User: An arginine juts from a helix of my target, the rRNA maturation RNase YbeY from Oscillospiraceae, toward the acidic face of a 91-residue minibinder.

Target: MASNLKVIINNPQTTIKIPSGTRMLVRRSCHAALEYEQYDHRADIYVDFVDNEMLNKFKSKRVSTIEAPEVIADPSDQEECLGTLYISVERVIELTKVYNRPFEMGIVYAAVHGVLNLLGQYYTDKPAKDDQMLKEAKILTQLGFSPIVGF

Starting binder: NNLTPEELALPPEELALLQKSRALLKEFKEAYKSVSPGERQALKEKVQATIKEVSKEIAKSDDQLFAERVEEALDGMADVVQDLSQDIAKQ

How do they meet?

Model: That arginine is Arg23. The binder's fourth helix lies across it, the neighboring Arg27, and a target loop carrying Asn11, Lys17 and Ser20. All structures and outcomes here are computed predictions, not laboratory measurements. Edits always name binder residues, and each trial is compared with the baseline, the best design so far.

User: If the binder carried Asp75Met + Gln82Met, would binding get stronger? Asp75 rests on the target's Arg23 and salt-bridges Arg27, while Gln82 hydrogen-bonds to Asn11 and lies against Lys17.

Model: No, it is predicted to weaken sharply, with no reliable placement of the binder. Methionine can replace neither the charge nor the hydrogen bond, which probably matters on so polar a surface.

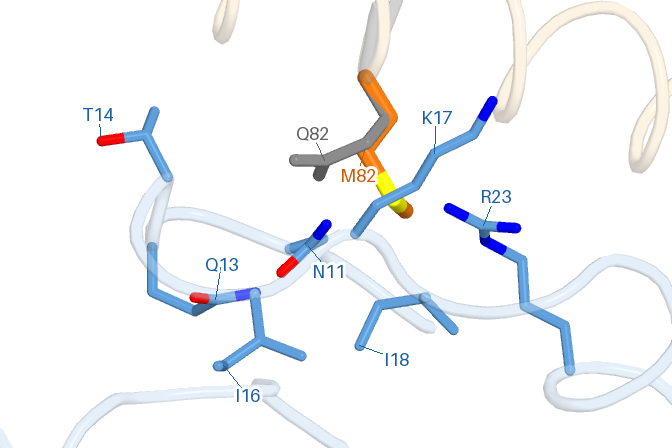
Gln82Met overlaid on the baseline pose near target Asn11 and Lys17, with the old side chain gray, the new one orange and target residues blue. Only one of the repeated predictions is pictured each time, with dashes for its possible hydrogen bonds; a bond that most other predictions lack is treated as absent in the text.

User: Suppose Asp62Ser + Glu71Asp + Asp79Leu were introduced. Asp62, in a loop, grazes the target's Ala2, Glu71 leans on Arg27, and Asp79 bonds with Ser20 and Arg23. What would happen?

Model: Predicted binding falls steeply, and no dependable pose emerges. Leucine cannot keep Asp79's salt bridge or hydrogen bond, and the shorter acid at 71 may reach Arg27 poorly.

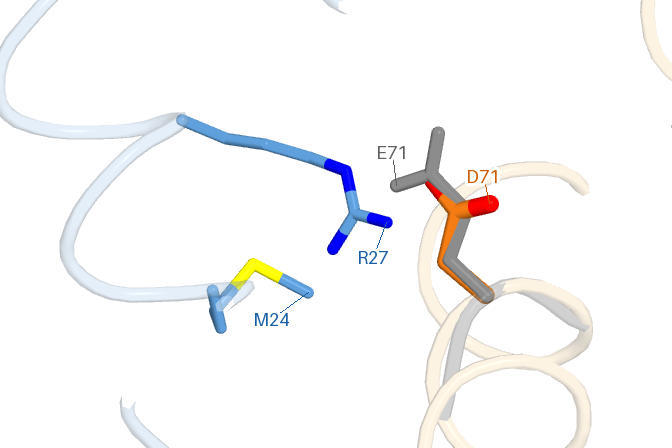
Glu71Asp overlaid on the baseline pose beside target Met24 and Arg27.

User: How does binding shift, if at all, with Asp62Lys + Asp83Leu? Asp83 pairs with the target's Lys17, and Asp62 brushes Ala2.

Model: It shifts far downward in the prediction, leaving the pose uncertain. Removing Lys17's partner while adding positive charge plausibly suits this basic site badly.

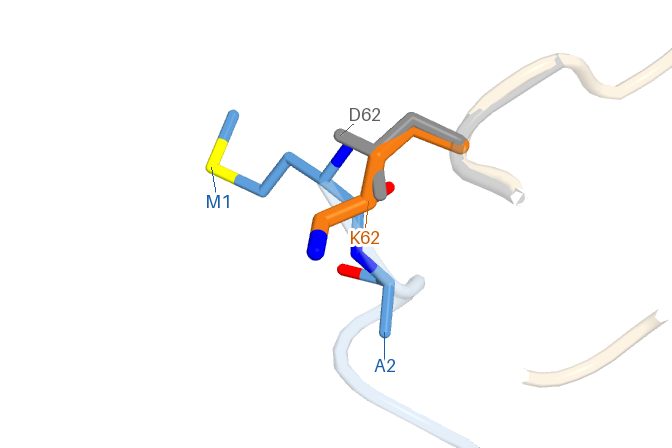
Asp62Lys overlaid on the baseline pose near target Met1 and Ala2.

User: Would Gln86Phe + Lys90His strengthen binding? Gln86 sits against the target's Lys17, and Lys90 has no lasting contact.

Model: Yes, predicted binding gets stronger, and this becomes the baseline. Phe86 spreads over Thr15, Ile16 and Lys17, while His90 skims Thr14. The pose shifts: binder Tyr32 and Asp87 now bond with Lys17, Asp83 merely rests on it, and Asp79 lets go of Ser20. Broader nonpolar coverage of the loop may explain the gain.

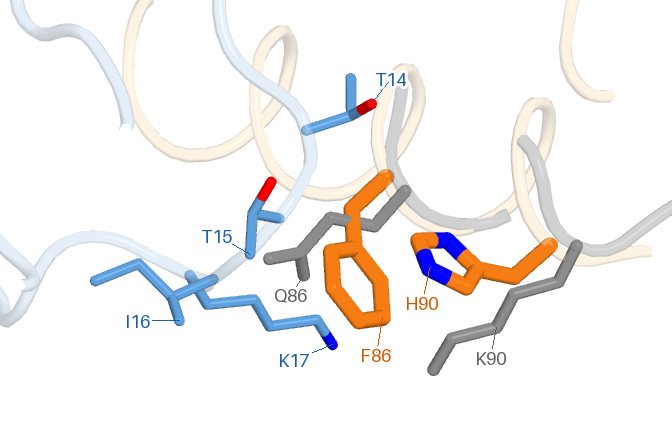
Gln86Phe + Lys90His beside the target loop from Thr14 to Lys17.

User: What would Asp75Glu + Asp87His + Ala89Val do? The acids pair with the target's Arg27 and Lys17 respectively, and Ala89 just reaches Thr14.

Model: Binding would probably weaken greatly, and the model finds no convincing pose. Glutamate keeps the charge at 75 but changes its reach, while histidine gives up the acid at 87. Either could be responsible, as could the bulkier valine.

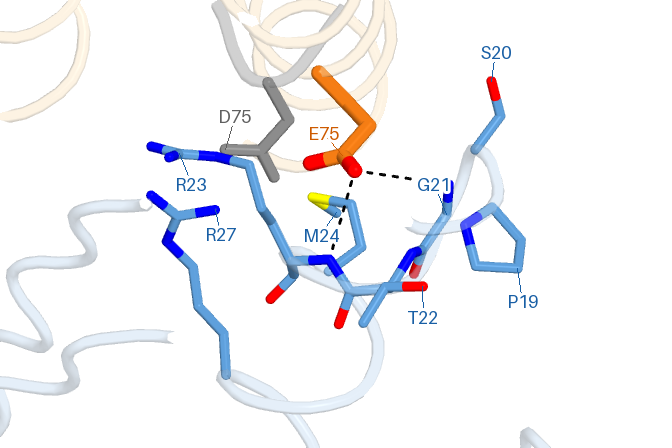
Asp75Glu near target Arg23, Met24 and Arg27.

User: Which way does binding move with Glu71Leu + Glu72Ile + Asp75Ser? Glu71 and Asp75 both salt-bridge the target's Arg27, and Glu72 lies on Met24.

Model: Far downward, by prediction, with no settled pose. Arg27 loses both acidic partners, and any nonpolar contact with Met24 apparently cannot compensate.

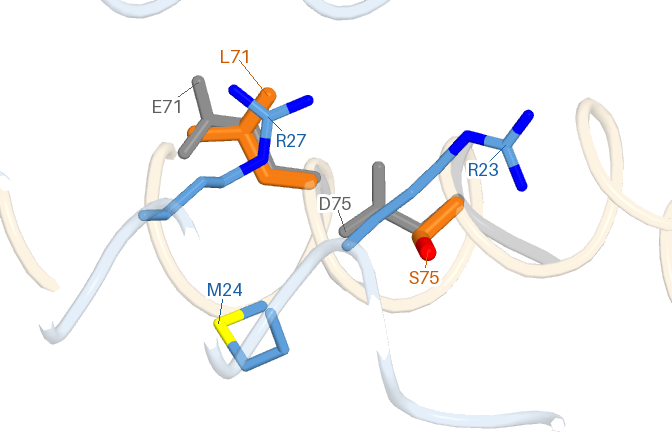
Glu71Leu and Asp75Ser overlaid on the baseline pose near target Arg23, Met24 and Arg27.

User: Would the binder hold more tightly with Ala78Val + Asp79Asn + Phe86Tyr? Ala78 touches the target's Arg23, Asp79 salt-bridges it, and Phe86 covers Thr15 through Lys17.

Model: No, it is expected to weaken. Val78 and Tyr86 keep their predecessors' contacts, but Asn79 only grazes Ser20. The lost charge at 79 is the likeliest cost, even though Asp75 picks up a salt bridge to Arg23.

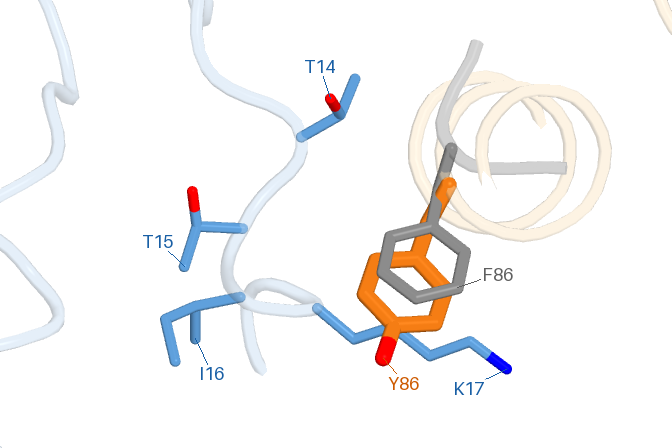
Phe86Tyr against target Thr14 through Lys17.

User: Suppose we take Gln82His + His90Leu. Gln82 now touches the target's Asn11 and hydrogen-bonds to Arg23 and the Ile18 backbone, while His90 skims Thr14.

Model: Binding would probably weaken. The binder adopts a different pose, with His82 bonding to the backbone of Thr14 and Thr15 and resting on Lys17, and Leu90 making no lasting contact. The ring may fit poorly where glutamine linked the loop to Arg23.

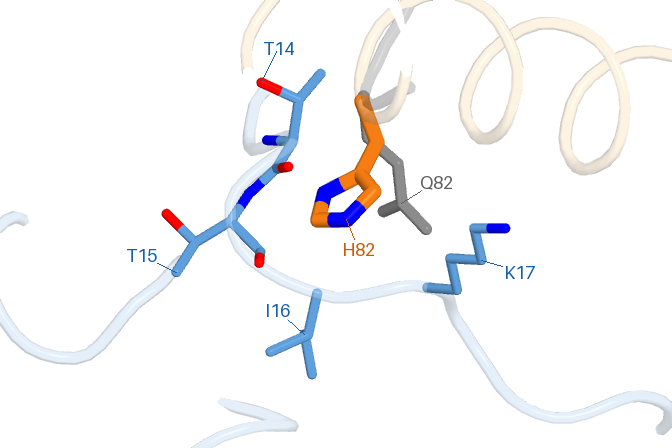
Gln82His near target Thr14 through Lys17, with the old binder overlaid on the new pose.

User: How does binding respond to Tyr32Ile + Asp83Gln + His90Ser? Tyr32, on the second helix, hydrogen-bonds to the target's Lys17, Asp83 rests on that lysine, and His90 is at Thr14.

Model: The prediction shifts downward. Ile32 and Ser90 lose touch with the target, and the pose moves. Gln83 hydrogen-bonds to Lys17 and Asp79 regains Ser20, but Asp87's salt bridge disappears. Neutral contacts may serve Lys17 less well than a charged partner.

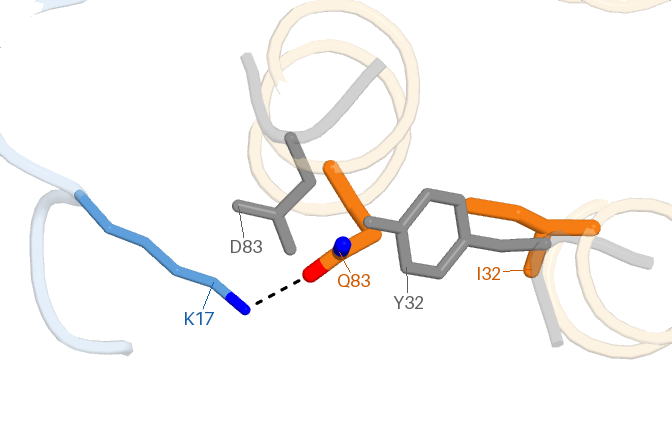
Asp83Gln and Tyr32Ile around target Lys17.

User: If the binder carried Ala16Glu + Gln48Lys + Glu68Asp, would binding get stronger? Ala16 and Gln48, on the second and third helices, have no stable target contact, and Glu68 lies against the target's Met1.

Model: Yes, it is predicted to get much stronger, making this the baseline. None of the new residues steadily touches the target. Asp79 regains Ser20 and Asp83 again salt-bridges Lys17, which parts from Tyr32 and Asp87. The effect may be indirect, since these contacts do not explain so large a gain.

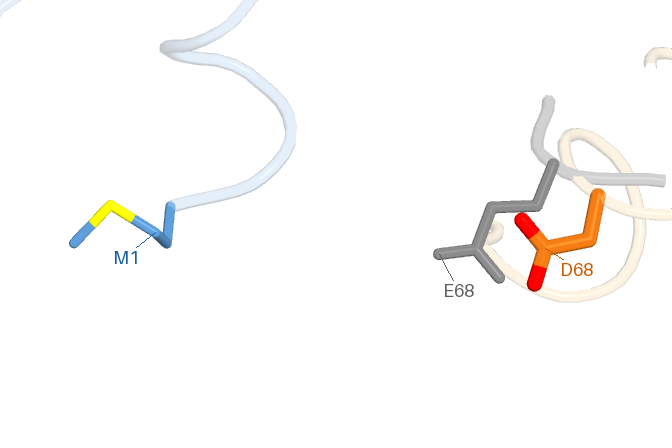
Glu68Asp near target Met1.

User: What would happen with Glu71Gln + Asp75Gln + Asp79Gln? The first two acids pair with the target's Arg27, and the third with Arg23 while bonding to Ser20.

Model: Modelled binding drops heavily, with no trustworthy pose. Glutamine can hydrogen-bond but carries no charge, suggesting that polarity alone does not satisfy these arginines.

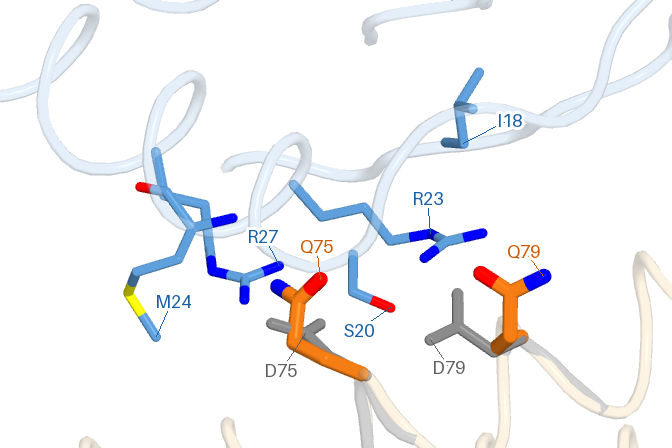
Asp75Gln and Asp79Gln overlaid on the baseline pose near target Ser20, Arg23 and Arg27.

User: Does binding shift with Gln64Phe + Glu71Trp + Phe86Glu? Gln64 brushes the target's Ala2, Glu71 pairs with Arg27, and Phe86 now lies on Thr14 and Lys17.

Model: It shifts far downward in the model, and the placement is unreliable. Losing both a salt bridge and the nonpolar cover on the loop is a plausible cause.

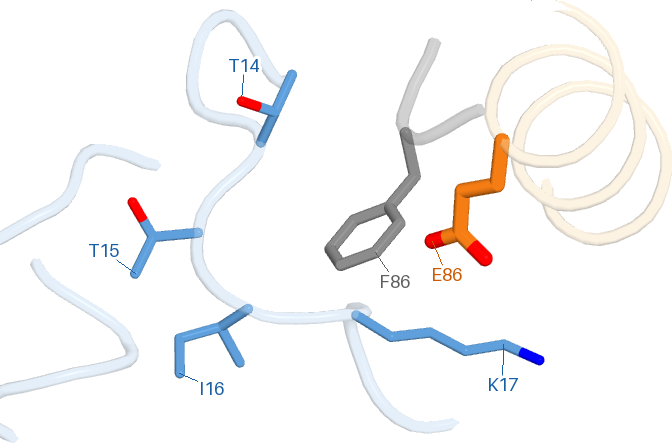
Phe86Glu beside target Thr14 through Lys17.

User: Would Asp62Glu + Gln82Glu make binding stronger? Asp62 currently has no stable contact. Gln82 hydrogen-bonds to the target's Asn11 and Ile18 backbone and touches Lys17.

Model: No, a large weakening is predicted. Glu62 stays clear of the target, while Glu82 keeps Asn11 and gains a salt bridge to Arg23. However, it loses the Ile18 bond, and Lys17 trades its bridge with Asp83 for bonds to Tyr32 and Asp87. That rearrangement may contribute, but the contacts leave the size of the drop unexplained.

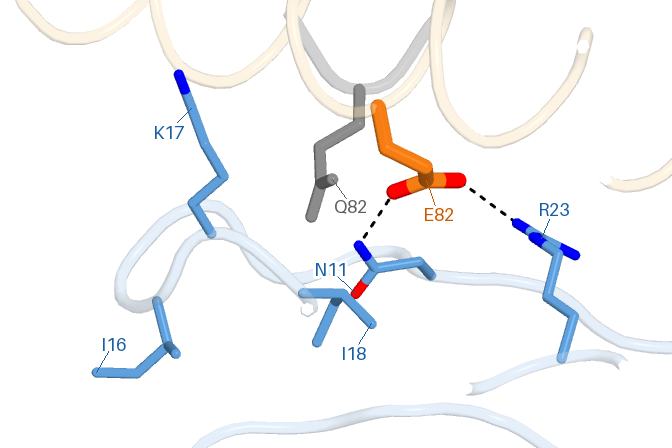
Gln82Glu among target Asn11, Lys17, Ile18 and Arg23.

User: Suppose Ala31Met + Gln82Asp + Phe86Met were introduced. Ala31 is off the interface, Gln82 holds the target's Asn11 and Ile18, and Phe86 rests on Thr14 and Lys17.

Model: Binding would likely improve, and this becomes the baseline. Met31 makes no steady contact, and Met86 lies along Thr14, Thr15 and Ile16. Asp82 engages Asn11 and Arg23 just as glutamate did, but here Asp83 keeps its bridge to Lys17. The shorter acid may fit better, or the flexible methionine may follow the loop more closely.

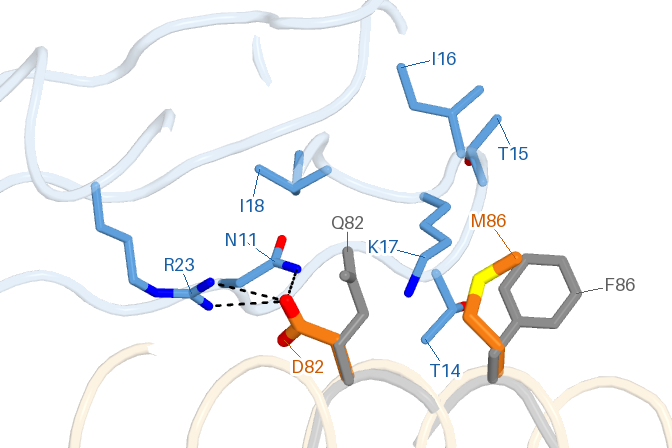
Gln82Asp and Phe86Met near target Asn11, Thr14 through Ile16, and Arg23.

User: How does binding change with Glu71Lys + Ser85Val? Glu71 pairs with the target's Arg27, and Ser85 grazes Thr14.

Model: Predicted binding moves far downward. Val85 still only grazes Thr14, while Lys71 leaves the target, probably repelled by Arg27. Asp79's bond to Ser20 and Asp83's salt bridge also go, despite new contacts from Tyr32 to Lys17 and Glu72 to Met24.

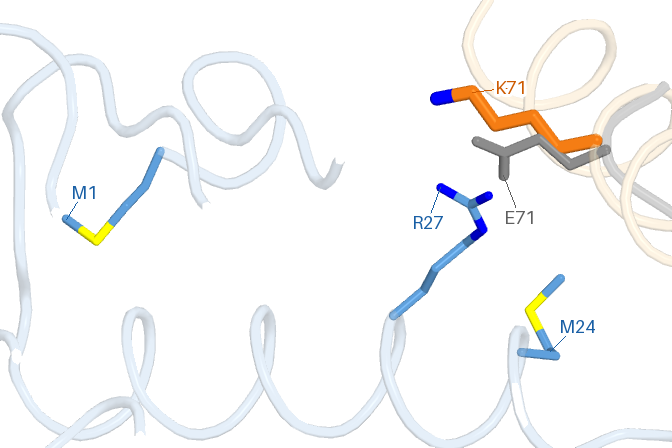
Glu71Lys near target Met24 and Arg27.

User: Would Asp82Ala + Asp83Glu + Ala89Gln tighten binding? Asp82 links the target's Asn11 and Arg23, Asp83 pairs with Lys17, and Ala89 sits on Thr14.

Model: No, it is expected to weaken greatly, with no firm pose. Alanine cannot make Asp82's polar bonds, and the longer residues at 83 and 89 may also crowd the loop.

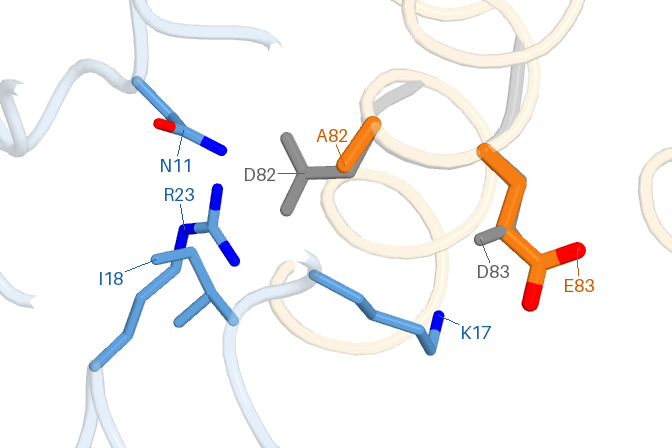
Asp82Ala and Asp83Glu overlaid on the baseline pose near target Asn11, Lys17 and Arg23.

User: What would follow from Gln64Val + Ala78Gln + Met86Asp? Gln64 now rests on the target's Met1, Ala78 on Arg23, and Met86 along Thr14 to Ile16.

Model: Binding would probably weaken a great deal, and the pose is unresolved. Aspartate offers the loop little nonpolar surface, and glutamine may be too large beside Arg23.

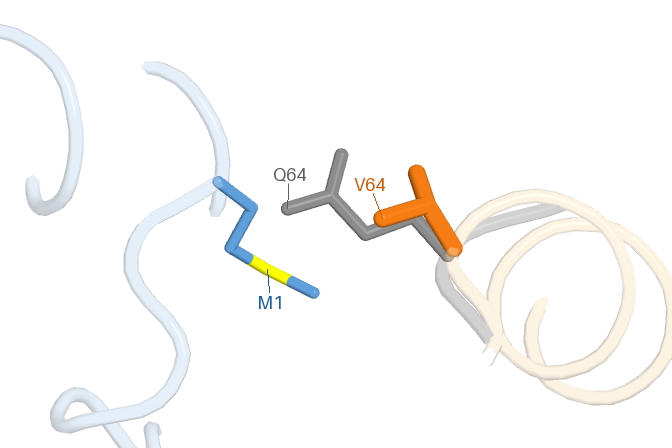
Gln64Val overlaid on the baseline pose near target Met1.

User: How does binding shift with Gln64Leu + Asp75Asn + Met86Leu? Gln64 touches the target's Met1, Asp75 lies on Arg23 and pairs with Arg27, and Met86 lines the loop.

Model: It shifts far downward in the prediction. Leu64 just reaches Ala2, Leu86 rests on Thr14 and Lys17, and Asn75 only brushes Arg23, Met24 and Arg27. Asparagine is close to aspartate in shape, so the missing charge is the leading suspect.

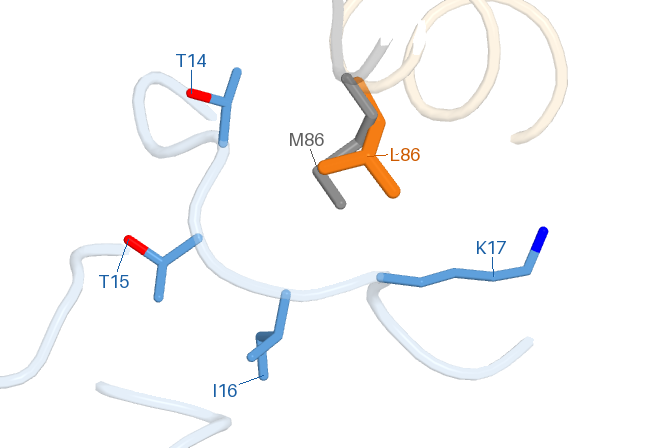
Met86Leu beside target Thr14 through Lys17.

User: Which design is best overall, and what does this target want?

Model: The best carries Ala16Glu + Ala31Met + Gln48Lys + Glu68Asp + Gln82Asp + Gln86Met + Lys90His. It is predicted to bind far better than the start, with a confidently modelled interface.

Final binder: NNLTPEELALPPEELELLQKSRALLKEFKEMYKSVSPGERQALKEKVKATIKEVSKEIAKSDDQLFADRVEEALDGMADVVDDLSMDIAHQ

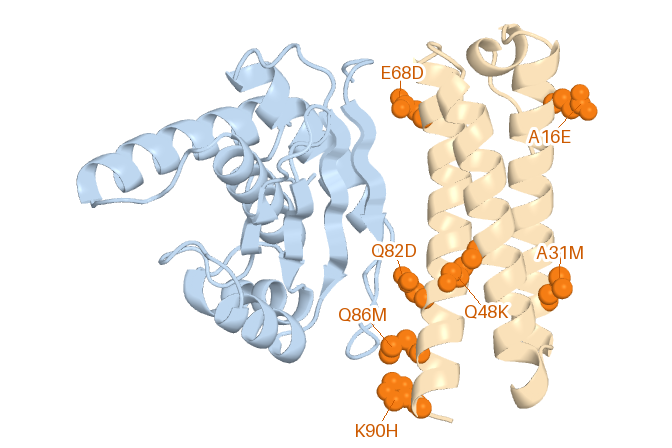
The final complex, target pale blue and binder pale orange, with side chains that differ from the start as orange spheres.

The predictions favor a stripe of acids along the binder's fourth helix: Glu71 and Asp75 for the target's Arg27, Asp79 for Arg23 and Ser20, Asp82 for Arg23 and Asn11, and Asp83 for Lys17. Beyond it, they favor methionine or phenylalanine at 86 over the loop around Thr15. Small alanines at 78 and 89 sit against Arg23 and Thr14, and Gln64 rests on Met1.

Every trial combines edits, so individual preferences remain inferences. Still, the predictions argue against neutralizing or reversing the acids at 71, 75, 79 and 83, enlarging the alanines, or putting an acid at 86. Length may matter as well as charge, since swaps between aspartate and glutamate at 71, 75 and 83, and glutamate at 82, appear only in designs predicted to bind much more weakly.